Designing a nanobody against a DUF2642 domain

The surface covered by the nanobody lies mostly on the beta strands of the target, a DUF2642 domain-containing protein from Alkalihalobacillus. It is largely nonpolar, with acidic side chains and exposed backbone around it. All the structures and effects described here are predictions from a model, and none has been checked by experiment.

Target sequence: MTNRTKSRYASVADPFLLNRLHVSVGKNLIVQTKKDTLRGILVDVQPNLIVLCHYDEMVSVHLNQIIAILPQ

Starting nanobody: QVQLVETGGGLVQPGGSLRLSCTASGFTIDFLLQTWYRQAPGKQRELVAVIITGGGMANYTDSVRGRFTISRDNTKNMVYLQMNSLKPEDTAVYYCNVRPLDSWGQGTQVTVSS

Co-folded model of the target and the binder:
Amino acid sequence: MTNRTKSRYASVADPFLLNRLHVSVGKNLIVQTKKDTLRGILVDVQPNLIVLCHYDEMVSVHLNQIIAILPQ
Amino acid sequence: QVQLVETGGGLVQPGGSLRLSCTASGFTIDFLLQTWYRQAPGKQRELVAVIITGGGMANYTDSVRGRFTISRDNTKNMVYLQMNSLKPEDTAVYYCNVRPLDSWGQGTQVTVSS
């Protein structure tokens, strides 16, 4: 059996994810996606996506691409 | 009690400019983010520009970068959006928002006629 006892701060399986995202607006997050790991300040939360800012870049991330969200 | 009032919208020709203002009242602003959004008919509300407190960093969605400028006057609880080189695609109702307080005003209509 693989290791199944892992600490998670946030994931898309969390039924309260949108609420936890809303309270995190303005804070720096680490967002694990299916393809890579993104870092930035959470500036917007919409039902199907979030927006992160990192320096002069603003990137939208669809919730269906997110594996986990780790607050810093 | 808490109010956001957007002004400065109007009808403008392509290539023109408008300056939007947002006045916040009913609370003392000590906010992390000050933002402009827009919503065209039948579309989701989209983020246009944001100022992140502390560094005064401004950021923009790609469709307006280089044409729009967000600024603020925290002593008067005001946020501005200078819109230059306007295009018909910029036609929308524009709203300001301040975080962490998730309040919305009535918005101000911007119409860019072709």
């Amino acid at each position: 059996m693989t290791n199944r006892t892992k600490s998670r701060y946030a994931s898309v399986a969390d039924p309260f994810l949108l609420n936890r995202l809303h309270v995190s607006v303005g804070k720096n997050l680490i967002v694990q996606t299916k393809k890579d790991t993104l870092r930035g300040i959470l500036v917007d939360v919409q039902p199907n996506l979030i927006v992160l800012c990192h320096y002069d870049e603003m990137v939208s991330v669809h919730l269906n691409q997110i594996i986990a969200i780790l607050p810093q | 009690q808490v109010q956001l009032v957007e002004t400065g919208g109007g009808l403008v020709q392509p290539g023109g400019s408008l300056r939007l203002s947002c006045t916040a009242s009913g609370f003392t602003i000590d906010f992390l983010l000050q933002t402009w959004y827009r919503q065209a008919p039948g579309k989701q509300r989209e983020l246009v520009a944001v100022i992140i407190t502390g560094g005064g960093m401004a950021n923009y969605t790609d469709s307006v970068r280089g044409r729009f400028t967000i600024s603020r006057d925290n002593t008067k609880n005001m946020v501005y959006l200078q819109m230059n080189s306007l295009k018909p695609e910029d036609t929308a109702v524009y709203y300001c928002n301040v975080r962490p307080l998730d309040s919305w005003g009535q918005g101000t209509q911007v119409t860019v006629s072709s």

Numbering runs sequentially along each chain, without an antibody scheme. At the start, binder L33, L47, V50 and I52 surround target V43. Binder Y37 hydrogen-bonds to target D44, and binder N59 to the backbone of target Y55 and E57. Every edit is to the binder, and each candidate is built from and compared with the current lead, initially this starting design.

1. What does R99K do in CDR3? Predicted binding is improved, and the candidate becomes the current lead. Arginine lay against target V25 and hydrogen-bonded to the backbone of target H22. Lysine keeps the positive charge and the V25 contact but gives up the hydrogen bond, so the contacts do not explain the gain.

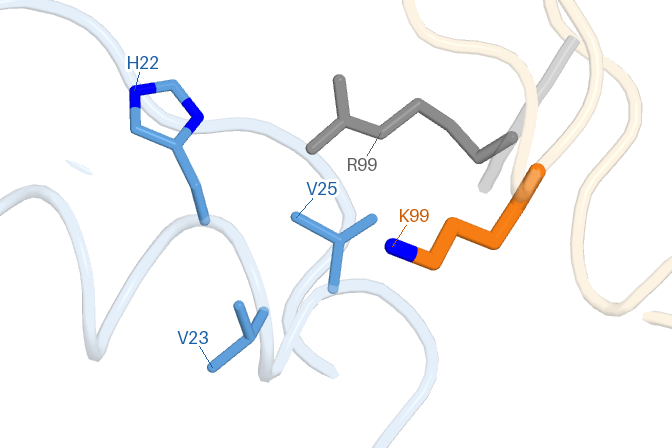
R99K beside target H22, V23 and V25, with the old side chain gray, the new one orange and target residues blue, as in all the close-ups. Here and below, any dashes link polar atoms that lie close in one sampled model; the description keeps to bonds found in a majority of the models.

2. How does L32K/L33F/I52F/M57R fare, spanning CDR1 and CDR2? It is predicted to be advantageous, and all four edits are carried forward. K32 settles against target G26, which leucine only grazed. F33 covers target V25 and V43 in place of G26 and V43, while F52 extends the contact with target I41 to V43 and C53. R57 only brushes target I41 and Y55, whereas methionine rested on Y55. Binder L47 and V50 also gain target V51 and M58, respectively. Broad rings plausibly cover this nonpolar patch better, though no single edit can take the credit.

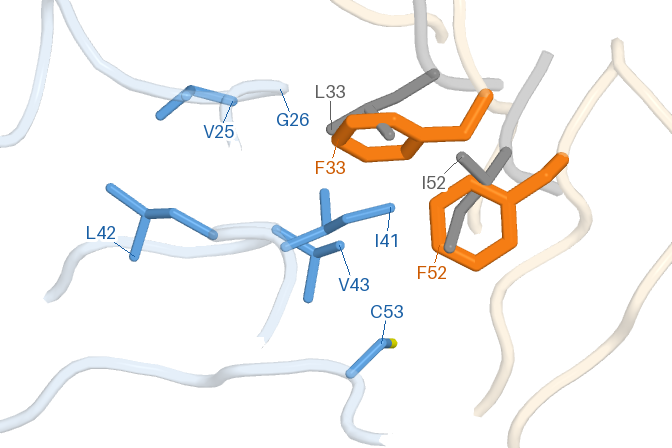
L33F and I52F with target V25, G26, I41, V43 and C53.

3. What about T28I/D102L, in CDR1 and CDR3? Predicted binding is improved, and both edits join the current lead. Neither position holds a steady contact with the target before or after. Removing a negative charge might help near an acidic surface, but the contacts offer no explanation.

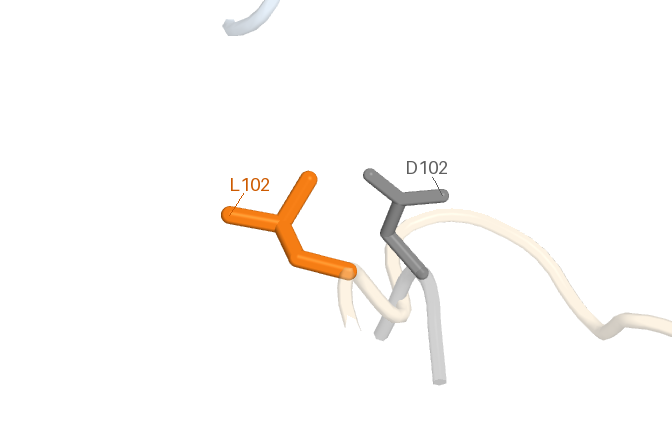
D102L, with the old binder laid onto the new pose and no target residue near enough to draw.

4. What follows from F52L/R57Y in CDR2? Predicted binding is greatly reduced, and the lead stands. Where phenylalanine covered target I41, V43 and C53, leucine only skims I41, C53 and Y55. Y57 leans on target Y55 but lacks the backbone hydrogen bond that R57 makes there in the current lead. The binder shifts, losing the hydrogen bonds from its R45 to target Q46 and its R65 to target D56, along with V50's contact with target M58. Either edit could be responsible.

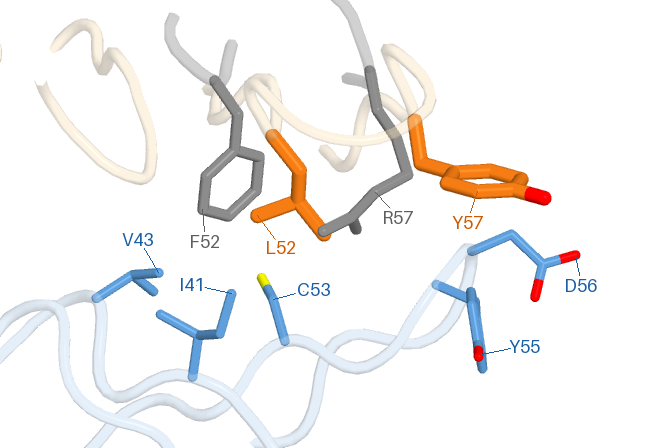
F52L and R57Y with target I41, V43, C53, Y55 and D56.

5. How does F33Y/F52Y, a hydroxyl on each ring, compare? It is predicted to be severely damaging, and is dropped. The model finds no reliable placement for the binder, so new contacts cannot be read. Both phenylalanines lay on nonpolar side chains around target V43, where a hydroxyl may lack room or a hydrogen-bonding partner.

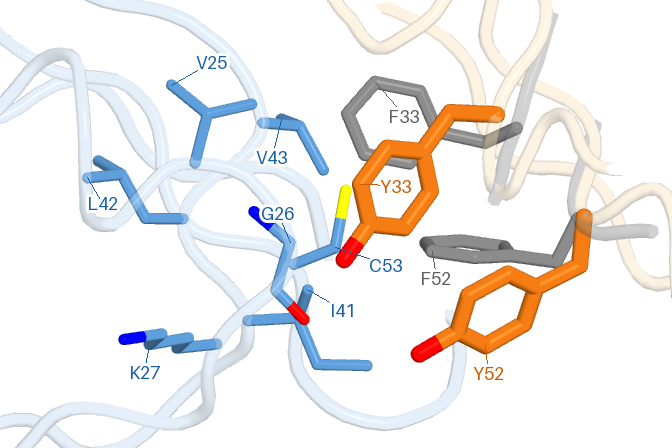
F33Y and F52Y laid onto the earlier design's pose, near target V25, I41, V43 and C53.

6. Where does I29E/F33L in CDR1 take us? Predicted binding is reduced, so the lead stays. Position 29 has no steady target contact with either side chain. L33 retains target V43 but loses V25, and binder V50 loses V43. Thinner nonpolar coverage is a plausible cause, although the added charge may contribute.

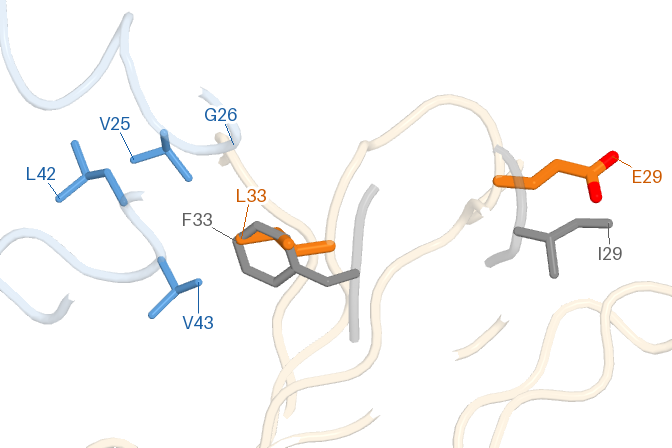
F33L and I29E, with target V25, G26, L42 and V43.

7. What happens with K99L alone? Predicted binding is sharply reduced, and lysine stays. K99 rested against target V25, which might seem a natural partner for leucine, yet the candidate cannot be docked with confidence. A branched, wholly nonpolar side chain may sit poorly so near target D44, but that is an inference.

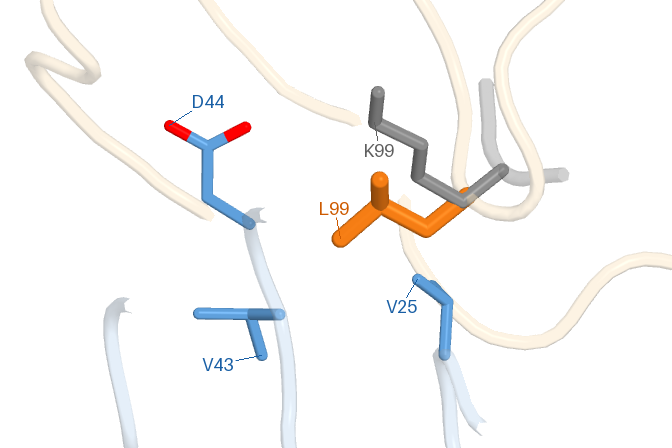
K99L laid onto the earlier design's pose, beside target V25, V43 and D44.

8. And P100G, next door in CDR3? The edit is predicted to be tolerated, though it is not adopted. Proline had no steady target contact, and glycine only grazes target V25. The rigidity of proline appears dispensable here.

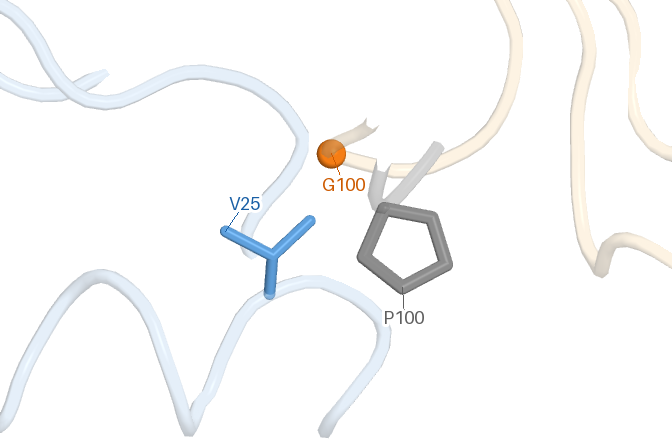
P100G beside target V25.

9. What is the effect of K32P/Q34L in CDR1? This pair is predicted to be damaging and is set aside. P32 loses lysine's contact with target G26, while position 34 has no steady contact either way. Proline restricts the backbone and could disturb neighboring F33, but Q34L may also matter.

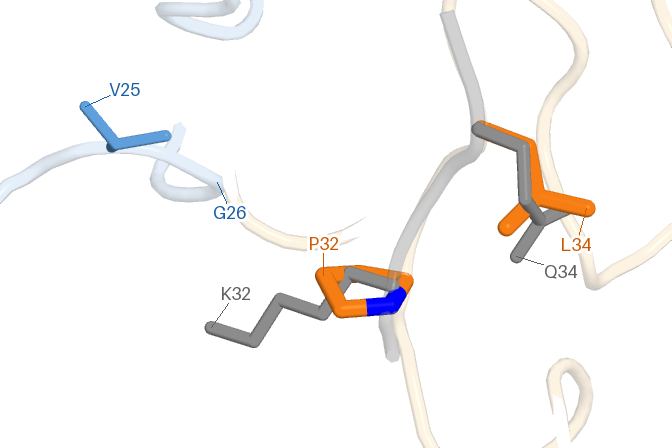
K32P and Q34L, with target V25 and G26.

10. How does F33I/R57S perform? Predicted binding is reduced, and the lead holds. I33 reaches target V43 but not V25, and S57 loses the hydrogen bond to target Y55. Binder K32 leaves target G26, and binder L47 leaves V43. A new salt bridge between binder K99 and target D44 apparently does not compensate.

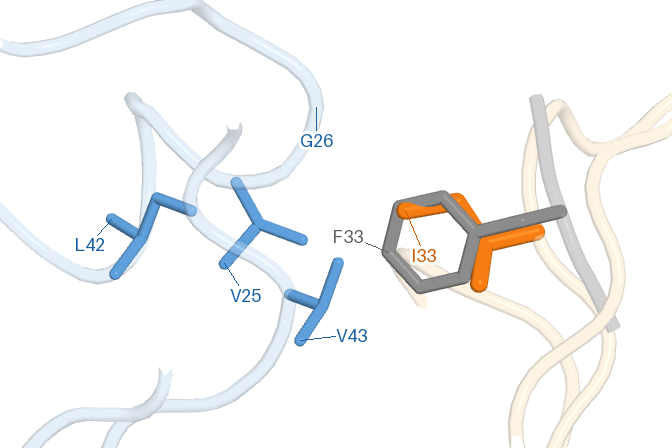
F33I with target V25, G26, L42 and V43.

11. What comes of F33R/F52Y/R57T/N59D? Predicted binding is greatly reduced, with no dependable arrangement of the complex, and the candidate is discarded. R33 brings charge where phenylalanine covered target V25 and V43, Y52 adds a hydroxyl, and T57 shortens the side chain that reached target Y55. N59 lay against target C53 and M58 and hydrogen-bonded to the Y55 and E57 backbone; aspartate lacks its amide donor and adds negative charge near target D56 and E57. These possible costs cannot be separated.

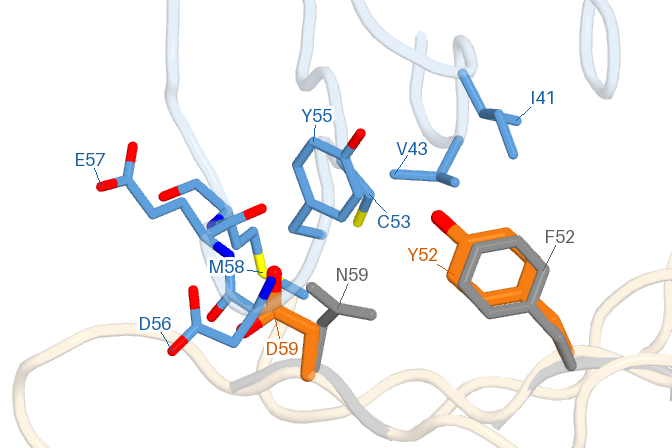
N59D and F52Y laid onto the earlier design's pose, with target I41, V43, C53, Y55, E57 and M58.

12. How about K32R/F33W/R57D/K99R, across all three CDRs? The set is predicted to be highly damaging and is not kept. No trustworthy pose emerges. Larger side chains replace those touching target G26, V25 and V43, and might crowd them, while D57 reverses the charge near target D56. Arginine at 99 was compatible with the starting pose, so it is an unlikely sole cause.

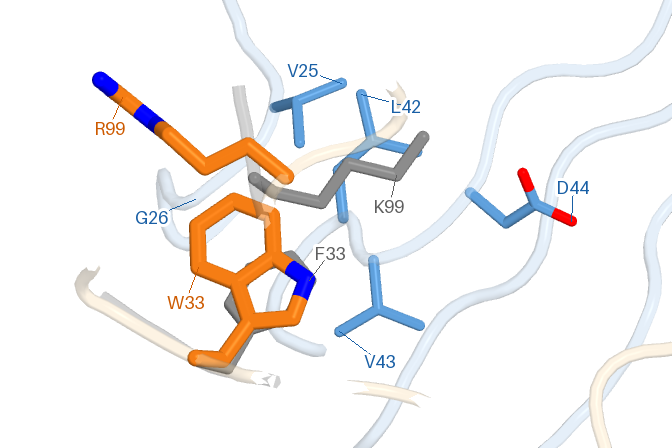
F33W and K99R with target V25, G26, V43 and D44.

13. What does F33D/V50R/R57G/K99R bring? Predicted binding is much reduced, and the lead remains. The binder's placement is uncertain. F33 and V50 covered target V25, V43 and M58 between them, and burying charges there would probably be costly. G57 also removes the side chain that reached target Y55, and R99 replaces the lysine on target V25, so blame cannot be assigned.

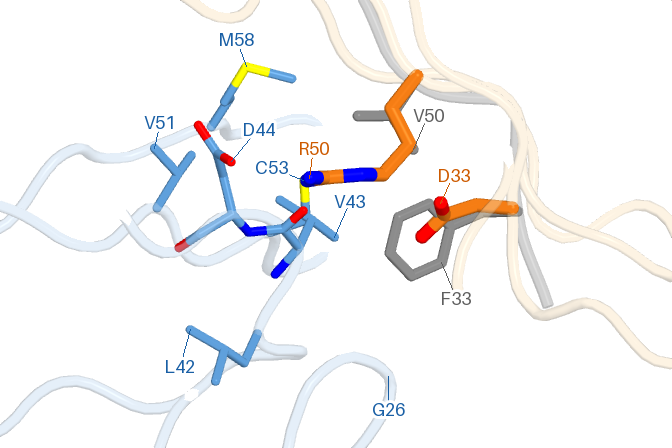
F33D and V50R laid onto the earlier design's pose, with target G26, V43, D44, V51 and M58.

14. What should we expect from F52G/K99R? It is predicted to be strongly damaging and goes no further. The model cannot settle on a binding position. Glycine removes the whole ring that covered target I41, V43 and C53. That seems a likelier cause than restoring the original arginine beside target V25, though it is not tested alone.

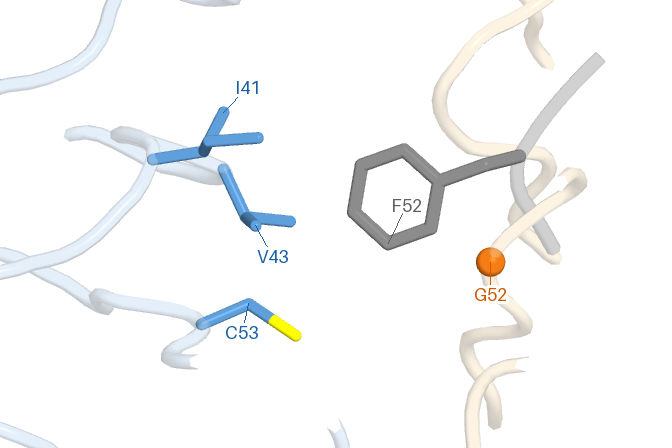
F52G with target I41, V43 and C53.

15. What do the two serines of I29S/K99S do? Predicted binding is improved, and this becomes the current lead. Position 29 still has no steady target contact, and S99 gives up target V25. Binder P100 now lies against target V25 and D44, binder N59 gains target D56, and binder L47 loses target V43 and D44. A small polar residue at 99 may let CDR3 settle differently, which would fit the results for arginine, lysine and leucine, but I29S could share the credit.

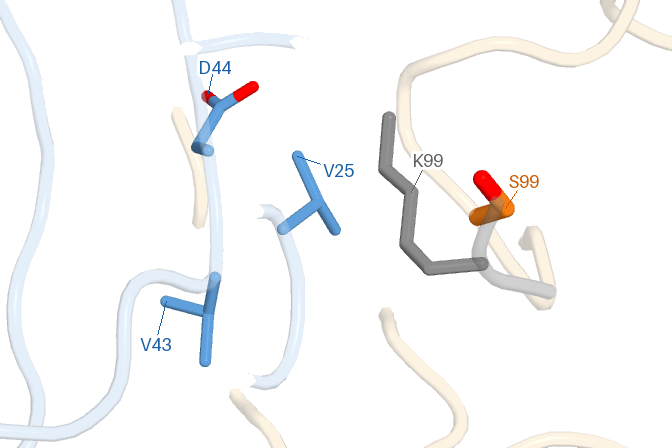
K99S beside target V25, V43 and D44.

16. What does F31Y/P100G do on this background? Predicted binding is essentially unchanged, and neither edit is kept. Position 31 makes no steady target contact either way. G100 only brushes target V25, losing proline's fuller contact with V25 and D44, and binder L101 leaves target H22. Binder L47 regains target V43 and D44, perhaps offsetting those losses.

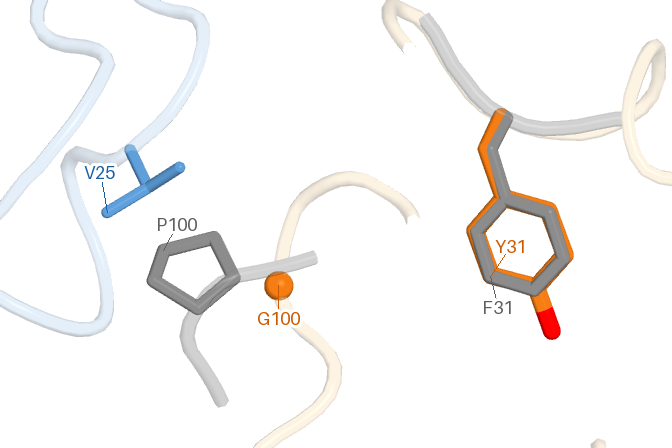
P100G and F31Y near target V25, with the old binder laid onto the new pose.

The best design overall is candidate 15, carrying T28I/I29S/L32K/L33F/I52F/M57R/R99S/D102L. Its predicted binding is greatly improved over the start, and its interface is modelled with confidence.

Final nanobody: QVQLVETGGGLVQPGGSLRLSCTASGFISDFKFQTWYRQAPGKQRELVAVIFTGGGRANYTDSVRGRFTISRDNTKNMVYLQMNSLKPEDTAVYYCNVSPLLSWGQGTQVTVSS

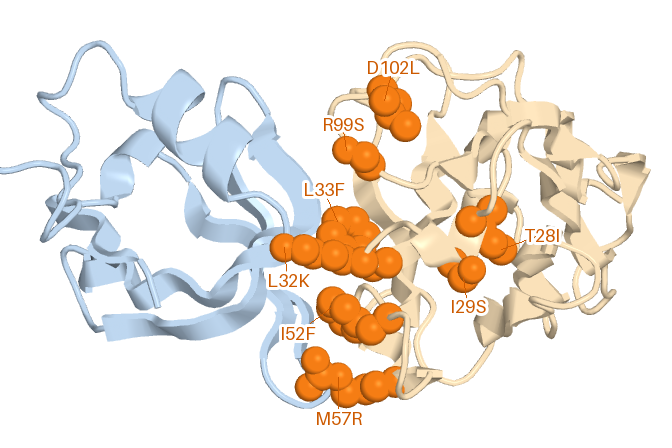
The whole final complex, with the target pale blue, the binder pale orange and side chains that differ from the start as orange spheres.

What does this target want from a binder? The predictions favor nonpolar coverage around target V43: binder F33 over V25 and V43, F52 over I41, V43 and C53, and V50 and L47 toward M58. Around that patch they favor hydrogen bonds, from binder Y37 to target D44, binder Q44 and R45 to target Q46, and binder N59 to the backbone of target Y55 and E57, although most of these residues are never varied. Binder K32 covers target G26. Arginine is the retained choice at binder position 57, but it has no steady contact in the final model and is never tested alone.

In CDR3 the predictions favor serine at 99, at least alongside S29, and accept proline or glycine at 100. They argue against leucine at 99 and against the pair K32P/Q34L. Above all, they favor keeping phenylalanine at 33 and 52: every candidate that replaces either with something smaller, larger, hydroxylated or charged has reduced predicted binding, though always in company with other edits.